Designing a minibinder against a molybdopterin synthase subunit

The target is the bacterial molybdopterin synthase sulfur carrier subunit.

Target sequence: MIKIKFYSLLRWELKCSELDIDATGISIREVINEAEKKIGKKIFHLITDAEAKLSRGTIILINGRNIVHLQEFATIVRSDDLISIFPPGGGG

Starting binder sequence: MNVKEIAQILILFAMRLYKEGASLKTFRKVHKISMKILKKQVKKEGTMRALQLLDTFEGHFKIFLENFRKGTNAEDVLNSMHSHFFQ

Here is the predicted structure of the unmutated complex.
Amino acid sequence: MIKIKFYSLLRWELKCSELDIDATGISIREVINEAEKKIGKKIFHLITDAEAKLSRGTIILINGRNIVHLQEFATIVRSDDLISIFPPGGGG
Amino acid sequence: MNVKEIAQILILFAMRLYKEGASLKTFRKVHKISMKILKKQVKKEGTMRALQLLDTFEGHFKIFLENFRKGTNAEDVLNSMHSHFFQ
């Protein structure tokens, strides 16, 4: 299972702190799509800008590695990976 | 000092300890003390922003502890905390 944790304002907006996705070998983008299906809420729109790039100040970690140092939304995620999403706003 | 300023000091302290080779036991203790200090200040300020900073700090520190325990990417998590709180 891929585990996703949502933090701060994102946790409250989605009314969800974490969920599990039964998948492996899919991109972060695809993981987010599956999460949206599971909770019935938009996630991608909340964490991207008008050009579909990660919005300023948002951090996505895969097992502690920031996706900006990987393949961004194309980064492949495996079973047992932990994805953590921190929205902007608190860190300044 | 406000919640952000306290968190910044705590992050720099953790980064210094990491550079100096501190143990997992030490970081678990730093985590507990840091949360106690930050929660007290969050209660004093009583703002949504203070709560967001607390949740963000706690989230990163927990991820740091897990990665430190596993021996992978711990420094990357500290760098992420720094980036988030010092921007």

All structures and binding outcomes here are computational predictions, and none has been measured.

The first variant makes the substitution D55E in helix 3 of the binder. D55 rests against target S8, hydrogen bonds to its backbone and forms a salt bridge with target R11. The change is predicted to weaken binding, so the starting design remains the current lead. Glutamate keeps these interactions, and both it and binder L51 now reach target W12, so the contacts do not explain the drop.

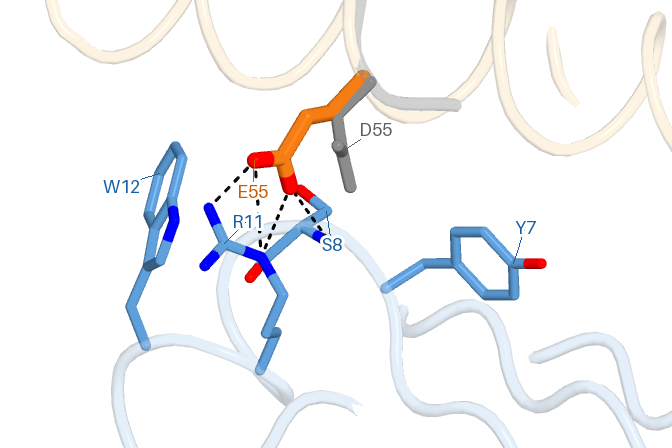
D55E, with the old side chain in gray, the new one in orange, and target Y7, S8, R11 and W12 in blue. In every panel, a dashed line is a polar contact in that particular model; the description keeps to bonds found in a majority of the models.

Next door, T56E replaces a threonine that lies against target F86. Computed binding goes up, and this variant becomes the current lead. E56 still meets F86 and adds a hydrogen bond to target S8, while binder Q52 and I63 gain contact with target L9 and L61, respectively. The longer side chain probably lets its carbon stem lie along the aromatic ring while its carboxylate reaches the serine.

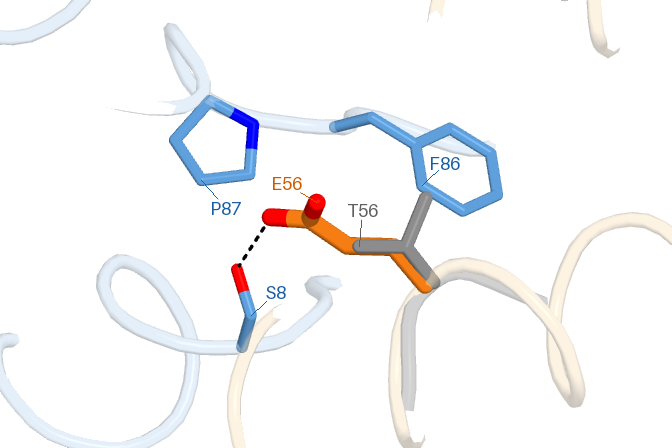
T56E beside target S8, F86 and P87.

D55E is now tried with E56 in place, where the aspartate still engages target S8 and R11. The variant ranks worse. E55 has the same partners, so the contacts again offer no clear cause.

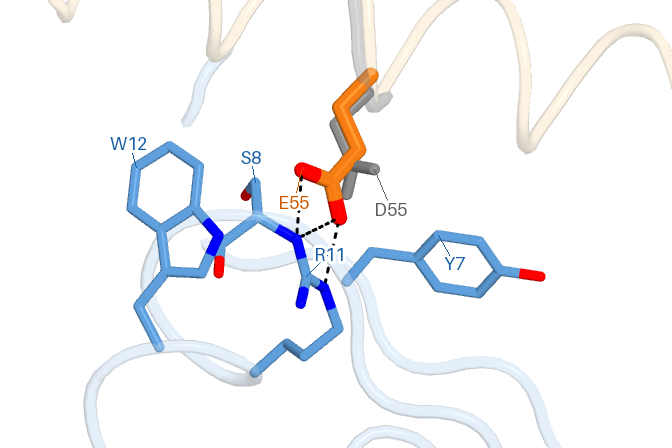
D55E near target Y7, S8, R11 and W12.

The next variant combines Q52Y, D55L, E56D and S80A. In the current lead, Q52 touches target L9 and W12, D55 and E56 both hydrogen bond to target S8, and S80 grazes target I59, L61 and N66. The combination comes out behind in the prediction. Y52 gains a backbone hydrogen bond to S8 and D56 stays bonded to that serine, but L55 gives up its hydrogen bond and the salt bridge to target R11, and binder M48 leaves W12. Losing the acid at 55 is a plausible cost, though it is not isolated here.

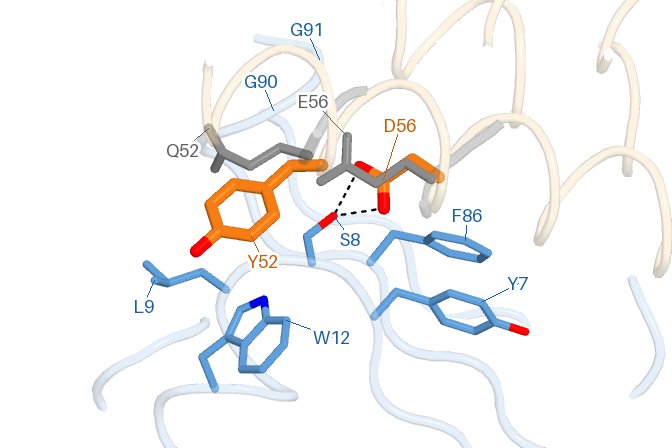
Q52Y and E56D among target S8, L9, W12 and F86.

G59I puts a branched side chain on a helix 3 glycine that only brushes target Y7 and F86. Computed binding falls sharply, and the binder can no longer be placed reliably on the target. The helix probably passes too close to these rings to leave room for isoleucine. A residue with little contact may matter because it is small.

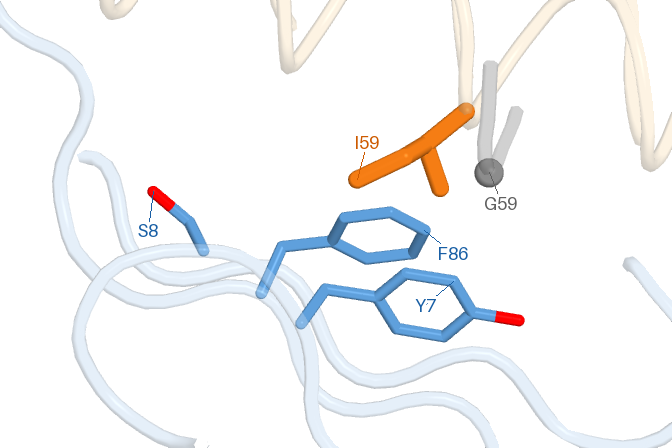
G59I with target Y7, S8 and F86.

Q52F replaces the binder glutamine lying against target L9 and W12. It is predicted to strengthen binding and joins E56 in the current lead. F52 sits against target S8 and L9. Nearby, binder L53 meets target G90, while E56 reaches target G89 and hydrogen bonds to the G90 backbone. The ring likely suits this largely nonpolar patch, and it may help helix 3 settle against the target's glycine-rich tail.

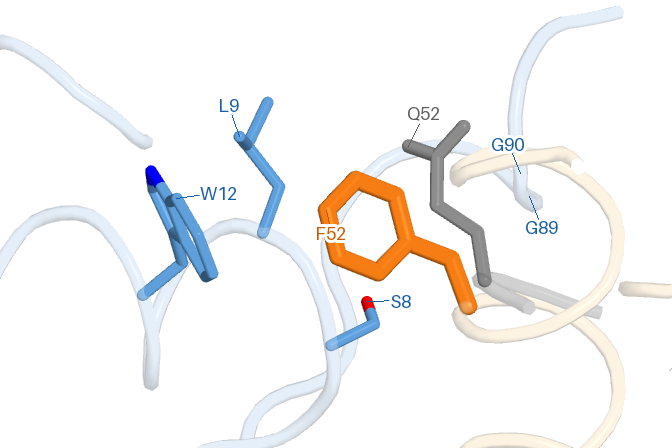
Q52F with target S8, L9, W12, G89 and G90.

R49K, L53F, D55G and D76H are made together. Binder R49 and L53 contact target G90, D55 holds target S8 and R11, and D76 skims target G64 and R65. The variant ranks far worse and yields no dependable model of the complex. Glycine removes the salt-bridging group and tends to destabilize helices, while phenylalanine could crowd the target's tail, but the blame cannot be assigned.

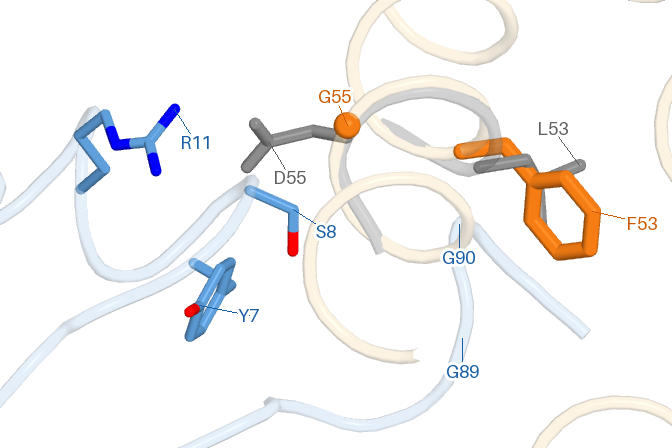
D55G and L53F, overlaid on the earlier design's pose, with target S8, R11, G89 and G90.

Another variant carries F52L, I63W, N73W and H84I. Binder F52 touches target S8 and L9, I63 meets target L61 and F86, N73 hydrogen bonds to the backbone of target N63, and H84 lies against target I59 and G89. The set is expected to hurt greatly, and the binder's placement becomes uncertain. The bulky tryptophans may overfill sites that suit smaller residues.

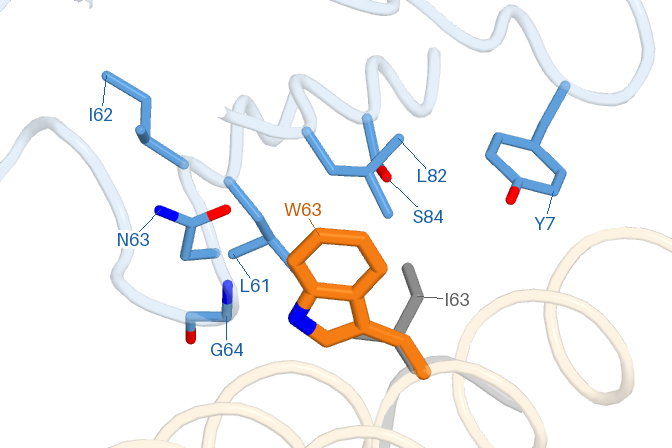
I63W, overlaid on the earlier design's pose, with target Y7, L61, N63 and G64.

Next come L51K, L53N, E56M and H60F. Binder L51 has no steady partner, L53 touches target G90, E56 hydrogen bonds to target S8 and G90, and H60 leans on target F86. Computed binding is about unchanged, and the current lead stays. M56 keeps contact with S8 and F86 but loses the hydrogen bonds, N53 lets go of the tail, and F60 spreads across target I59, L61 and F86. Added nonpolar contact may offset the lost polar interactions.

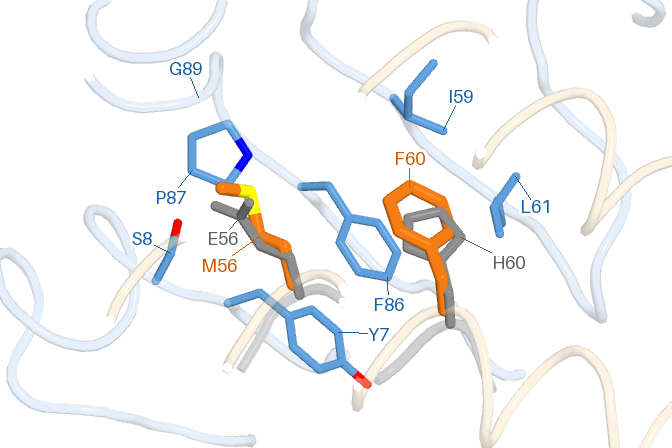
E56M and H60F with target S8, I59, L61 and F86.

F52L alone swaps the ring that touches target S8 and L9 for a smaller aliphatic group. Predicted binding goes down. L52 contacts S8 and target W12 but no longer L9, which suggests that in this design leucine covers the patch less well.

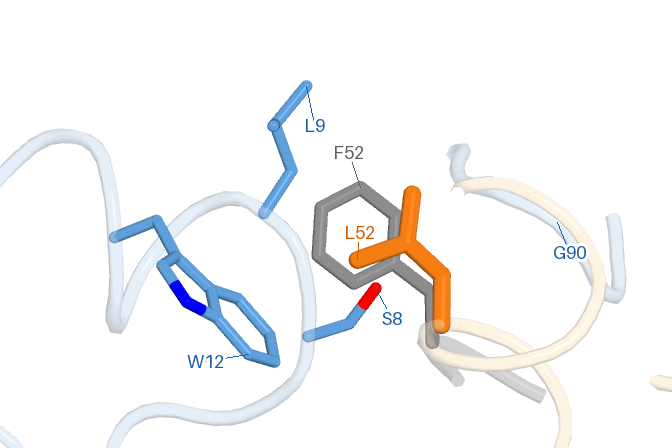
F52L beside target S8, L9, W12 and G90.

The following variant combines M48W, E56T, N67T and H84W. Binder M48 touches target W12, E56 spans target S8, F86 and the tail, N67 grazes target N63 and G64, and H84 meets target I59 and G89. It ranks worse. W48 stays on W12 and W84 gains a hydrogen bond to the backbone of target P87, but T56 retains only F86. The return to threonine is a likely contributor, since the opposite substitution was favorable by itself.

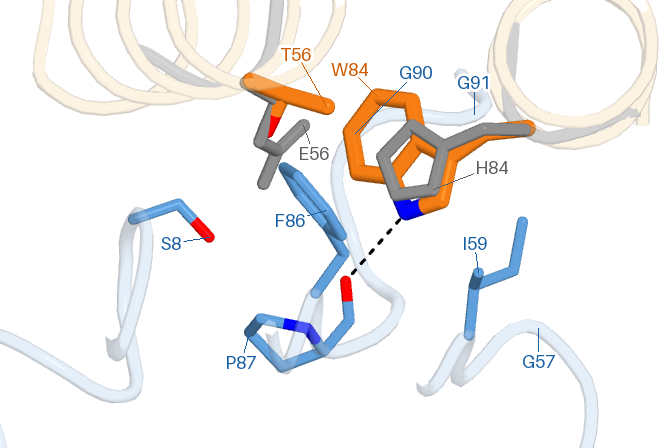
H84W and E56T with target S8, I59, F86, P87 and G90.

D55E is tried with F52 present, the aspartate still bonded to target S8 and R11. The prediction comes out about level, so D55 is kept. Glutamate preserves the hydrogen bond and salt bridge and adds contact with target Y7, a reminder that more contact need not improve a ranking.

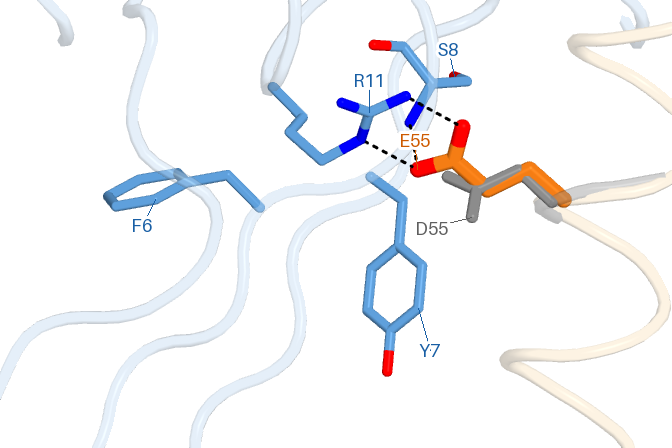
D55E with target F6, Y7, S8 and R11.

E56Y, D76L, S80R and H84F alter helices 3 and 4 together. Binder E56 links target S8 to the tail, D76 lightly touches target G64 and R65, S80 sits against target L61, and H84 contacts target I59 and G89. Computed binding drops steeply, leaving no trustworthy arrangement to inspect. Tyrosine may be too bulky at 56, and arginine at 80 would bring a large charged group to a nonpolar surface, but neither is tested alone.

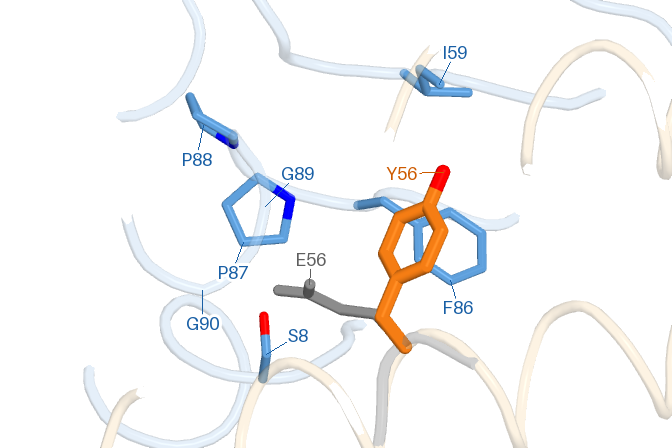
E56Y, overlaid on the earlier design's pose, with target S8, F86, G89 and G90.

I63W by itself enlarges the binder residue nestled against target L61 and F86. It comes out far behind in the prediction, with no reliable bound position. Tryptophan is probably too large for this spot on the target's strands. It could also have been enough to cause the drop in the earlier combination that contained it.

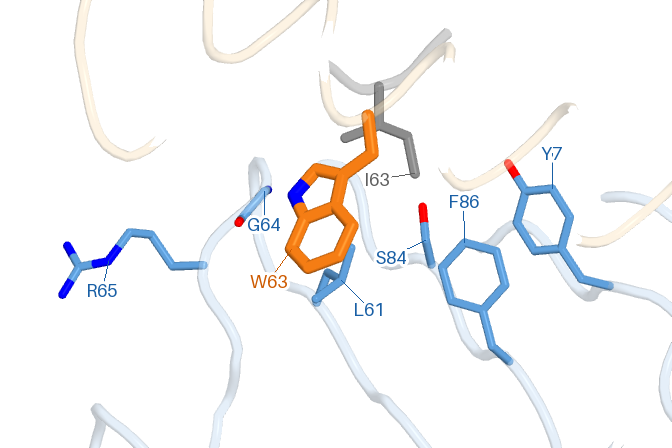
I63W near target Y7, L61, G64 and F86.

M48L, F52N, E56Q and N67D all fall on helix 3. Binder M48 touches target W12, F52 covers target S8 and L9, E56 hydrogen bonds to target S8 and G90, and N67 lies at the edge of target N63 and G64. The variant is predicted to weaken binding greatly, and its contacts cannot be read with confidence. A small polar asparagine seems a poor substitute for the ring at 52, although the other changes may contribute.

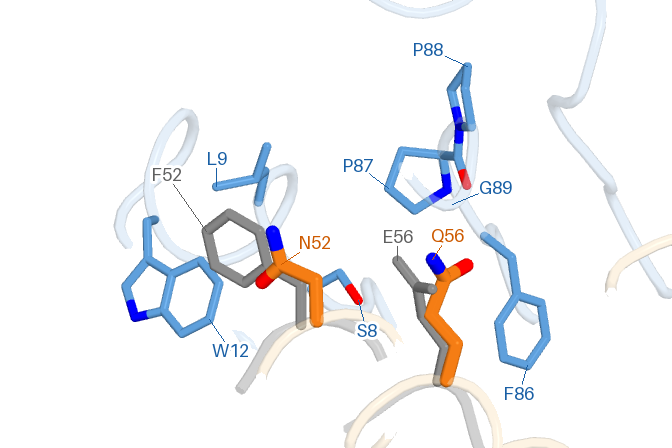
E56Q and F52N with target S8, L9, W12 and F86.

Another combination is S34A, R49K, D55E and H84Y. Binder S34, on helix 2, has no lasting target contact, R49 hydrogen bonds to the backbone of target G90, D55 engages target S8 and R11, and H84 touches target I59 and G89. The variant ranks better, and all four substitutions pass into the current lead. Y84 keeps the histidine's partners, adds target F86 and P87, and hydrogen bonds to the P87 backbone. K49 touches G90 without the hydrogen bond, and E55 adds target Y7. Elsewhere, binder F52 reaches target W12, and binder D76 forms a salt bridge with target R65. Tyrosine, offering both a broad ring and a hydroxyl, is a plausible source of the gain, but no variant isolates it.

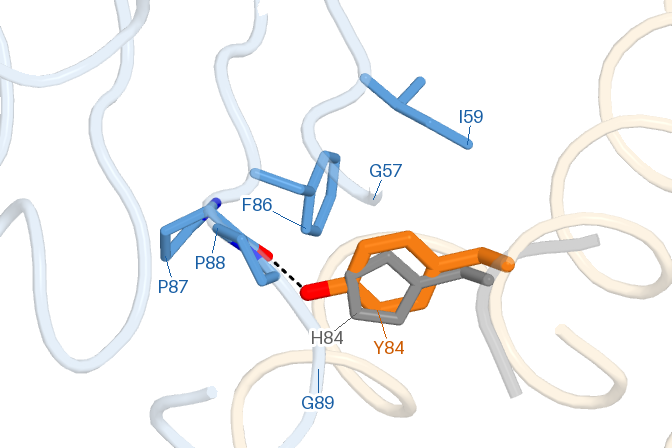
H84Y with target I59, F86, P87 and G89.

E55D shortens the binder acid that now contacts target Y7, S8 and R11. Computed binding holds about steady, and the current lead keeps E55. Aspartate retains the hydrogen bond and salt bridge but loses Y7, and binder F52 loses target W12. This suggests that D55E contributed little to the preceding gain.

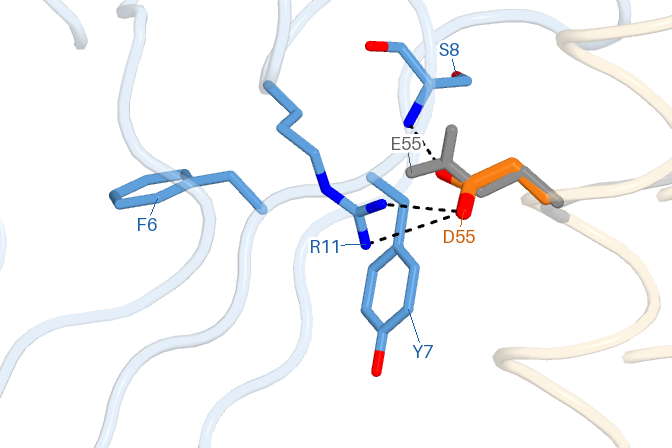
E55D beside target F6, Y7, S8 and R11.

F52L is made in the current lead, where the ring touches target S8, L9, W12, G90 and G91. The variant ranks about the same, and F52 stays. L52 keeps only G90, but binder Y84 gains a hydrogen bond to the backbone of target G89, and binder I63 meets target Y7. These adjustments may compensate, which would explain why a substitution that was costly earlier is tolerated here.

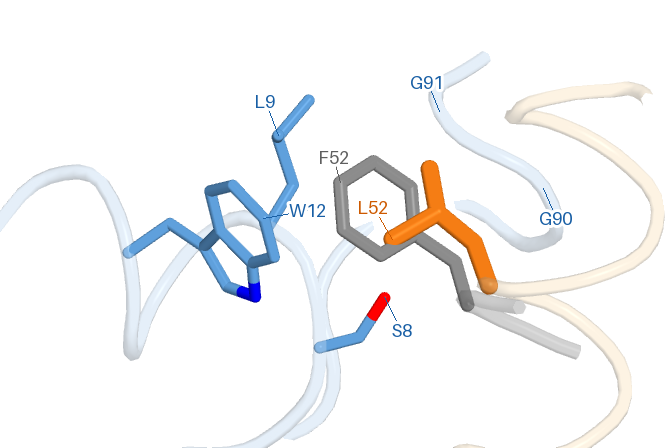
F52L with target S8, L9, W12, G90 and G91.

The best design overall carries S34A, R49K, Q52F, D55E, T56E and H84Y. It ranks far better than the starting design, and its interface is predicted with confidence.

Final binder sequence: MNVKEIAQILILFAMRLYKEGASLKTFRKVHKIAMKILKKQVKKEGTMKALFLLEEFEGHFKIFLENFRKGTNAEDVLNSMHSYFFQ

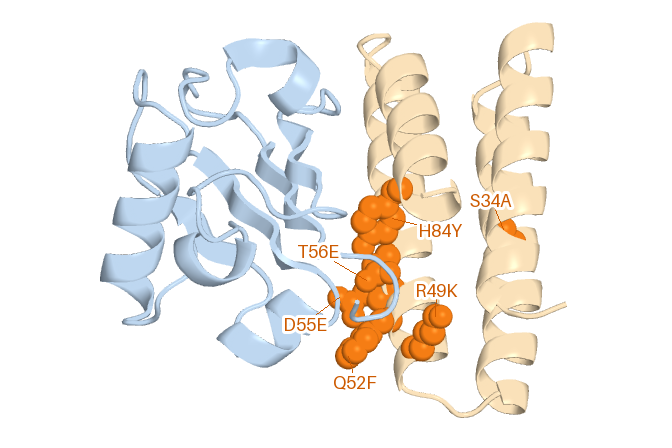
The final complex, with the target in pale blue, the binder in pale orange and the side chains that differ from the start as orange spheres.

Against this target, the predictions favor an interface carried by binder helices 3 and 4. The clearest preferences are glutamate at 56, which links target S8, F86 and the glycine tail, and phenylalanine at 52, beside target L9 and W12. Leucine matches that ring only in the final background. Position 55 appears to want an acid for target R11 and the S8 backbone, with aspartate doing at least as well as glutamate in every direct comparison. Tyrosine at 84 fits against target I59, F86 and P87, though its support comes from a combined change. Around these, binder M48 covers target W12, K49 and L53 meet the tail, H60 rests on target F86, and N73, D76 and V77 engage the target loop from N63 to R65.

The predictions disfavor added bulk where helix 3 crosses the target's strands, so glycine at 59 and isoleucine at 63 are best kept. Combinations that remove the acid at 55, or put a small polar residue at 52, also fare poorly in the models.